Engineer: The target is a helix-turn-helix domain protein from Methylophaga, possibly one domain of it, with this sequence: MQKKAKNRAEIIEQLKERMNSFKLTVTHDPLVPEWLAADMLRLKSDVFVEIVLLDDCPLKPIYKSGGRFYRLDDIAEFYETYE

The starting design is a 94-residue minibinder: SVKEIVEKYRPLAEKMVKLLKEGKVKEVEEILKKFPKEEAEGLVMAVFAYFLELKKKGASEDDLNTVNHLLSLLHLRFPDVDFEEAFKEVDENQ

Here is the predicted structure of the unmutated complex.
Amino acid sequence: MQKKAKNRAEIIEQLKERMNSFKLTVTHDPLVPEWLAADMLRLKSDVFVEIVLLDDCPLKPIYKSGGRFYRLDDIAEFYETYE
Amino acid sequence: SVKEIVEKYRPLAEKMVKLLKEGKVKEVEEILKKFPKEEAEGLVMAVFAYFLELKKKGASEDDLNTVNHLLSLLHLRFPDVDFEEAFKEVDENQ
């Protein structure tokens, strides 16, 4: 039986580990900077930005200090569908 | 050396962070547009080293988020720089 997709909890944990390996954790609220969000989806930032700025993209940025950030949970949900 | 590279670009990293805190994103983009690609990895190292220093000193979330914003601008402008390798080199020389 092929494991079609990891459950969301497993994906979230893996993304937390990657974020922590770069020492980028700022708060207990796991907001991911755009470059790392793109990296987590294995996309170059310019490709990622093109996708996210489409009107129908479910992954929505949160603006903090002028920059685009993404909730880790939202990335994990998008990852399940993006593959 | 990594320490020399980080120190070389530290004033520029601080300047760009200050500009971003003032909402002057376009001025930062113009700085990066003129910055030589050959030195971009060194600039990434310096910005990450600055992030780590601010974090160690207990800087505000706003300050840390601003540096992360700058890292995203760097990644967009210099897509061929390997951020993971650059961060690893800084981390190993802290």

Where do they meet?

Analyst: Binder helices 3, 4 and 5 cover a hydrophobic patch formed by the target's F22, L24, V26, P33, W35 and F69, with helix 4 also touching the target's K64–G67 turn. All structures and binding outcomes here are predictions, not measurements.

Engineer: What happens with the binder edits N68→V and P79→W?

Analyst: The variant ranks far worse than the starting design, our baseline. Binder N68 rests against the target's P33 and F69, while loop residue P79 only grazes target K44. The variant has no reliable placement, so neither edit can be singled out.

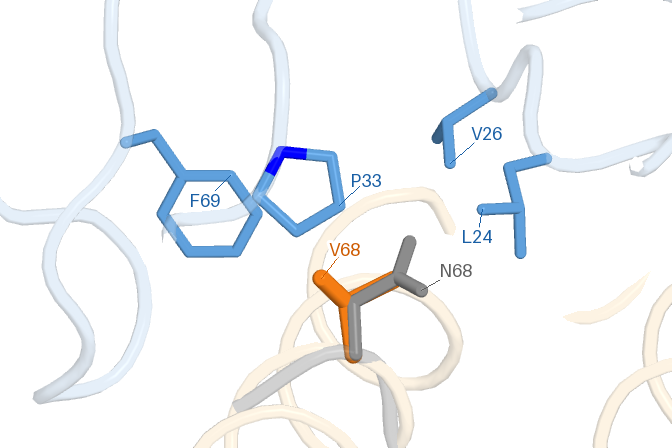
N68→V, overlaid on the earlier pose near target L24, V26, P33 and F69, with the old side chain gray, the new one orange and the target blue. Dashes in these pictures mark polar contacts in a single prediction; the text follows the consensus of the predictions, so the two can differ.

Engineer: And K55→L with N68→R?

Analyst: They are predicted to impair binding severely, leaving no dependable pose. Leucine cannot make the hydrogen bonds that binder K55, in helix 3, donates to the target backbone at K23 and T25. Arginine also brings charge to a hydrophobic spot. Either could be responsible.

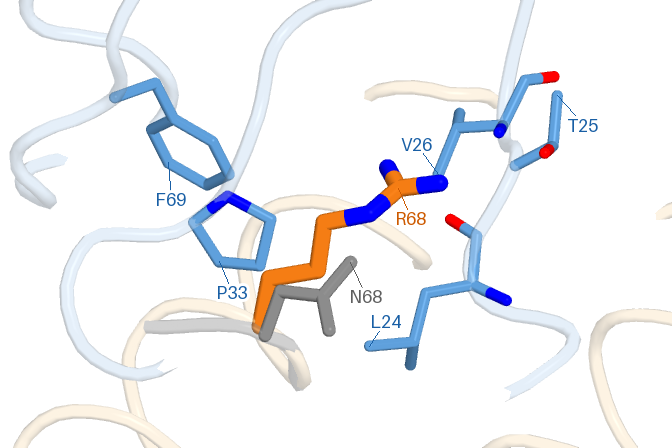
N68→R, overlaid on the earlier pose near target L24, V26, P33 and F69.

Engineer: What about M16→L and A49→G?

Analyst: Predicted binding is essentially unchanged, and the baseline stays. These positions, in binder helices 1 and 3, make no lasting target contact before or after.

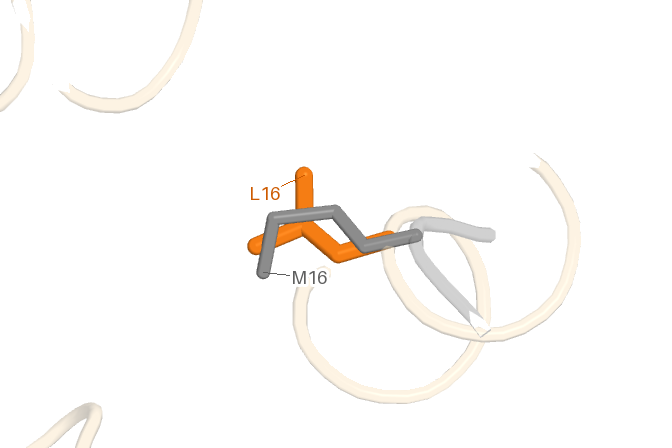
M16→L, with no target residue close enough to draw.

Engineer: How do E61→K and P79→I fare?

Analyst: Expected affinity drops sharply. Binder E61, in helix 4, lies against the target's V26 and T27. Lysine reverses its charge, while isoleucine may loosen the loop at 79. With the pose now uncertain, the cause stays open.

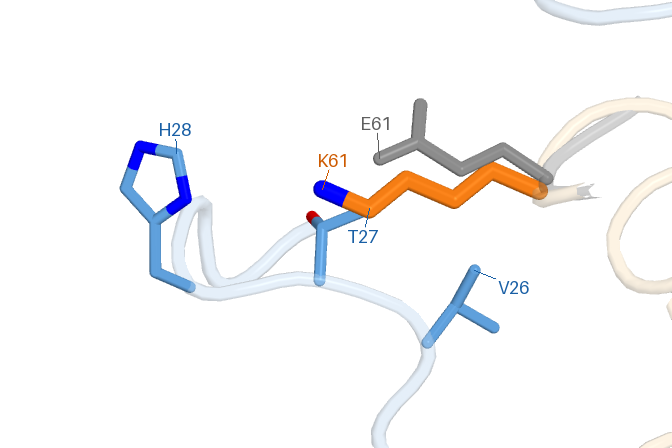
E61→K, overlaid on the earlier pose near target V26, T27 and H28.

Engineer: Suppose helix 4 takes H69→K and S72→F.

Analyst: That ranks far worse and yields no trustworthy pose. In the baseline, binder H69 leans on the target's G66 and G67, and binder S72 hydrogen-bonds to the target backbone at E34 and W35. Phenylalanine cannot make those bonds.

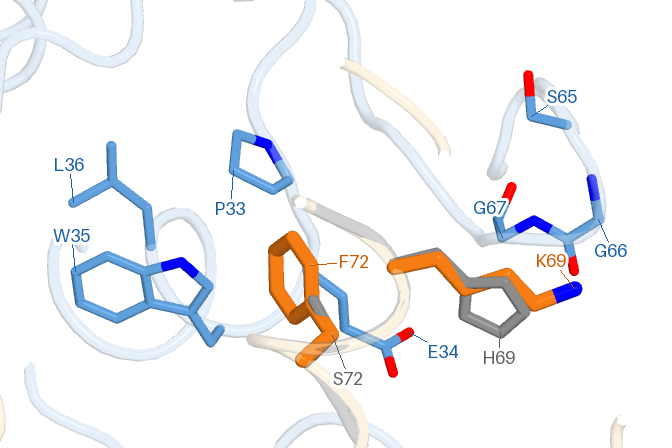
S72→F and H69→K, overlaid on the earlier pose near target E34, W35, G66 and G67.

Engineer: And S72→F alone?

Analyst: It too is predicted to impair binding greatly, again without a settled pose, so this edit is damaging by itself. Serine's hydroxyl sits close to the target backbone, where a large ring probably has no room.

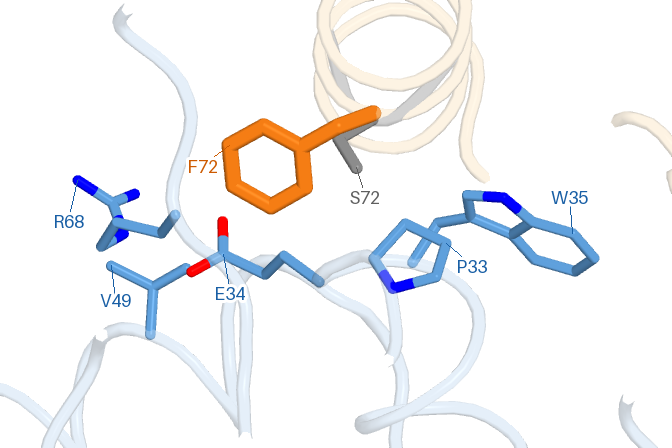
S72→F, overlaid on the earlier pose near target P33, E34 and W35.

Engineer: What do N68→L and H69→N do?

Analyst: Together they are predicted to improve binding greatly, and they enter the baseline. Binder L68 keeps the contact with target F69 but not P33, and binder N69 keeps target G67 but not G66. Binder D62 loses its backbone hydrogen bond to target S65. Fewer contacts hardly explain the gain, but leucine plausibly suits an aromatic neighbour, and the smaller asparagine may fit the turn better. The credit is shared.

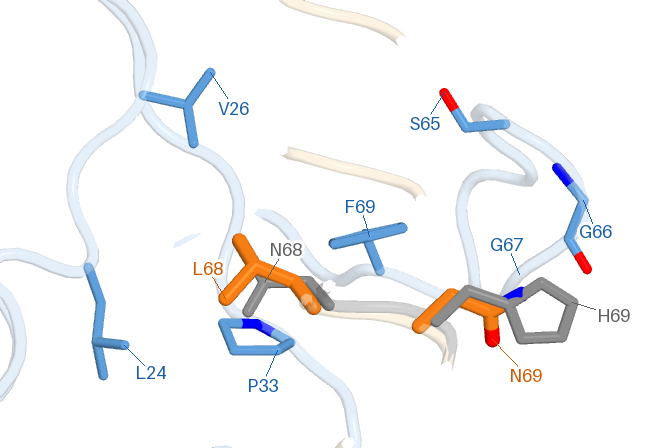
H69→N and N68→L beside target P33, G66, G67 and F69.

Engineer: How about D62→L with K88→E?

Analyst: The pair ranks far below the new baseline. Binder D62 hydrogen-bonds to target S65, whereas leucine merely touches it. In binder helix 5, E88 sits against target F22, which K88 only brushes. The lost bond or the acid beside a ring could each be costly.

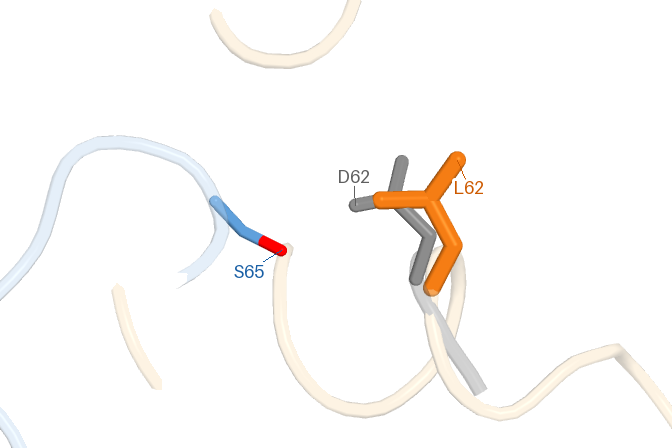
D62→L beside target S65.

Engineer: What comes of V28→A and L76→R?

Analyst: They are expected to enhance affinity, and both carry forward. Binder position 28, in helix 2, has no steady target contact either way. At binder position 76, arginine keeps leucine's contact with target S45, loses D46 and approaches the like-charged target R68. Those contacts don't account for the gain, though the target's nearby acids may favor a positive charge.

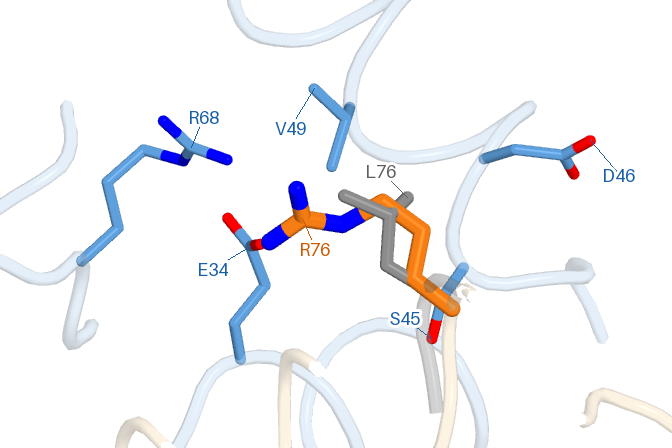
L76→R among target E34, S45, D46, V49 and R68.

Engineer: And T66→I with N69→L?

Analyst: Predicted binding is badly impaired, and no clear pose emerges. In this baseline, binder N69 hydrogen-bonds to the target backbone at K64 and S65 and rests on target G67 and F69. Leucine is similar in size but cannot form those bonds. Binder T66 scarcely reaches target S65, so N69→L is the likelier cause, though it isn't isolated.

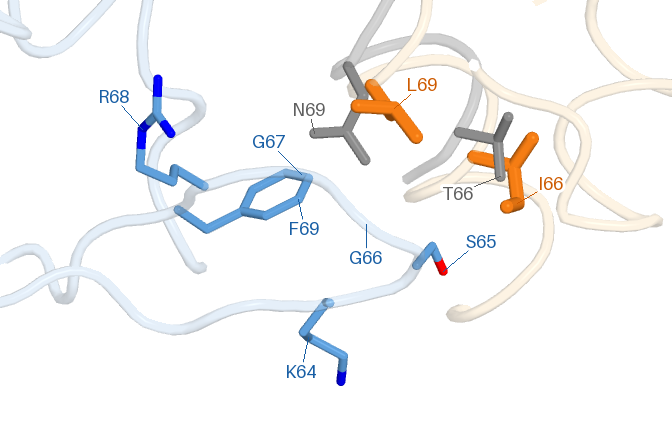
N69→L and T66→I beside the target stretch from K64 to F69.

Engineer: What about E61→D and S72→L?

Analyst: This variant ranks far worse, with no firm placement. Aspartate shortens the binder side chain lying against target V26 and T27. Leucine removes the hydroxyl that bonds to the backbone of target E34 and W35. That fits the phenylalanine result, although E61→D may contribute.

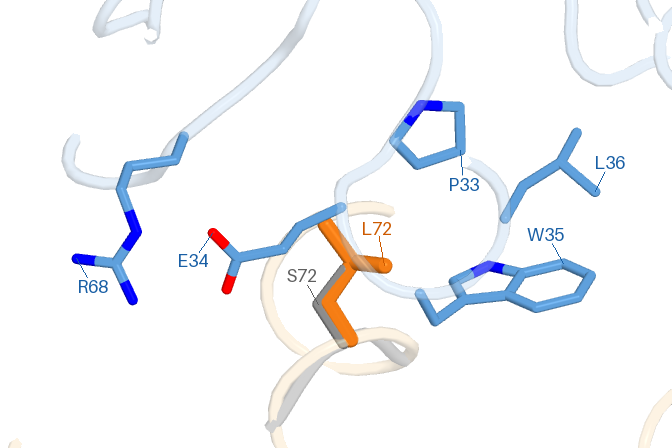
S72→L, overlaid on the earlier pose near target P33, E34 and W35.

Engineer: What does I5→T do?

Analyst: It is predicted to improve binding and joins the baseline. Neither side chain, in binder helix 1, holds a target contact, yet the interface shifts. Binder F48 gains target W35, and binder L68 gains target L24 and P33. Meanwhile, binder F51 and E61 leave target V26, and binder K55 loses its bond to target T25. The effect appears indirect, perhaps through the packing of the binder's helices.

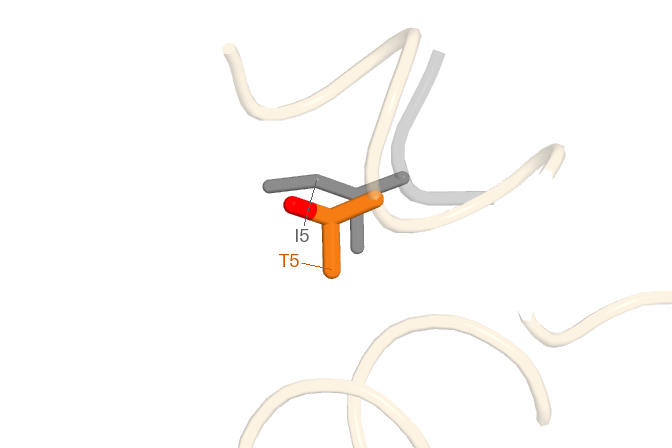
I5→T, with no target residue near enough to show.

Engineer: And S72→P?

Analyst: Proline is expected to reduce affinity substantially. It touches target E34 and W35, but serine's hydrogen bond to the W35 backbone is gone, and binder L68 loses target F69. Proline may also distort helix 4. Phenylalanine, leucine and proline all lack the hydroxyl, which suggests that bond matters.

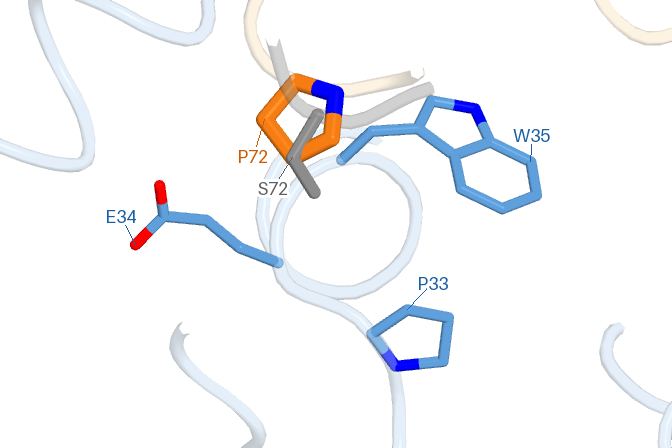
S72→P beside target P33, E34 and W35.

Engineer: How does F83→L fare?

Analyst: It ranks about level with the baseline and isn't kept. Leucine in binder helix 5 touches target W35 as phenylalanine does, so the ring seems dispensable. Binder L68 trades target F69 for contact and a backbone hydrogen bond with W35, binder H75 loses W35, and binder R76 gains target V49. These shifts may cancel out.

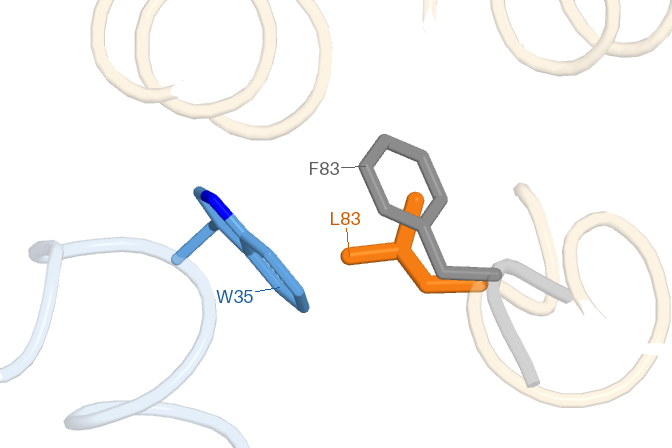
F83→L beside target W35.

Engineer: What of E22→Q and E92→A?

Analyst: Expected affinity hardly moves, so the baseline stands. The edits remove negative charges from binder helices 1 and 5, at positions with no consistent target contact before or after.

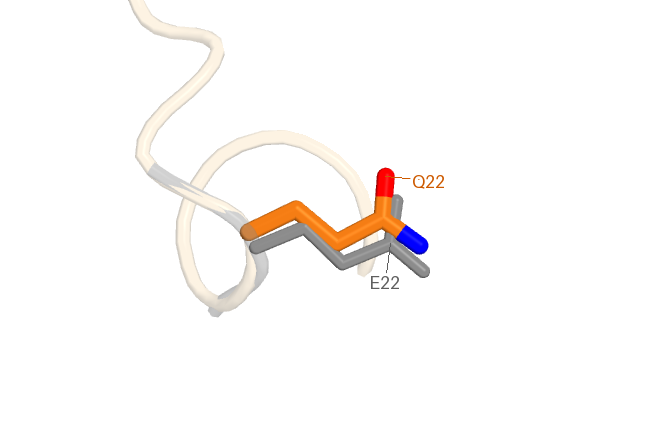
E22→Q, with no target residue within drawing range.

Engineer: And N65→A?

Analyst: It ranks much the same and isn't adopted. Binder N65 hydrogen-bonds to target S65 and touches target F69. Alanine loses the bond but contacts target K64 and F69, so this bond appears optional.

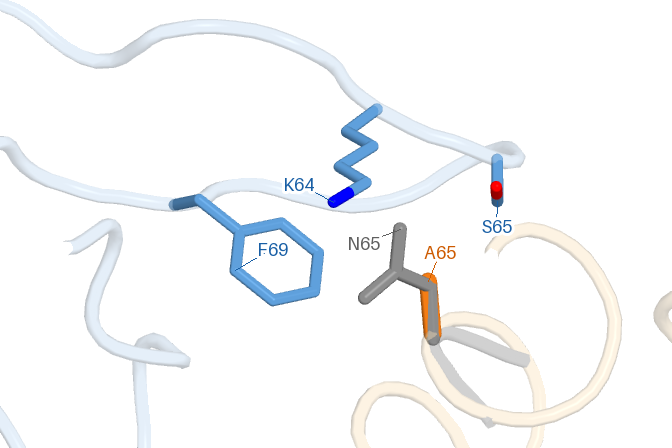
N65→A beside target K64, S65 and F69.

Engineer: Which design comes out best overall?

Analyst: The one carrying I5→T, V28→A, N68→L, H69→N and L76→R. It ranks far better than the start and has a confidently predicted interface, in which binder R76 also forms a salt bridge with target E34. Its sequence is: SVKETVEKYRPLAEKMVKLLKEGKVKEAEEILKKFPKEEAEGLVMAVFAYFLELKKKGASEDDLNTVLNLLSLLHRRFPDVDFEEAFKEVDENQ

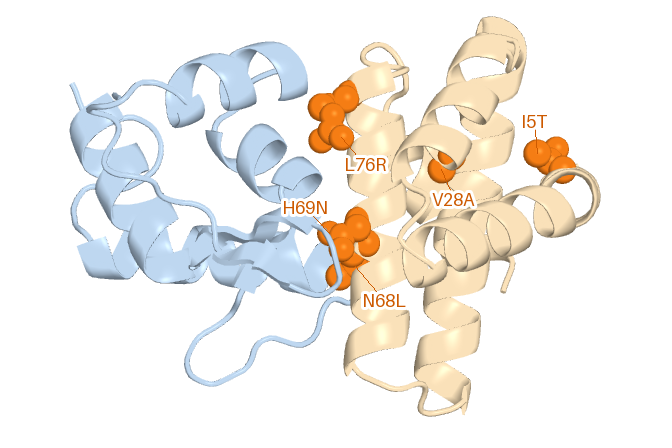
The final complex, with the target pale blue, the binder pale orange and the side chains that differ from the start as orange spheres.

Engineer: So what does this target want from a binder?

Analyst: The predictions favor hydrophobic packing combined with polar side chains that reach the target's backbone. Binder L68 covers target L24, P33 and F69, while binder F48, L71, F83 and F87 cover target F22 and W35, with leucine also acceptable at 83. The clearest preference is for a small hydrogen-bonding serine at binder position 72. Asparagine at binder 69, aspartate at 62, lysine at 55 and arginine at 76 also look favorable, though the evidence comes from paired edits. Binder E84 and D91 form salt bridges with target R18 and K23, but no variant tests them.

The predictions argue against bulky residues or proline at binder 72 and, less firmly, against leucine in place of the hydrogen-bonding side chains at 55, 62 and 69, valine or arginine at 68, and large hydrophobic residues at 79.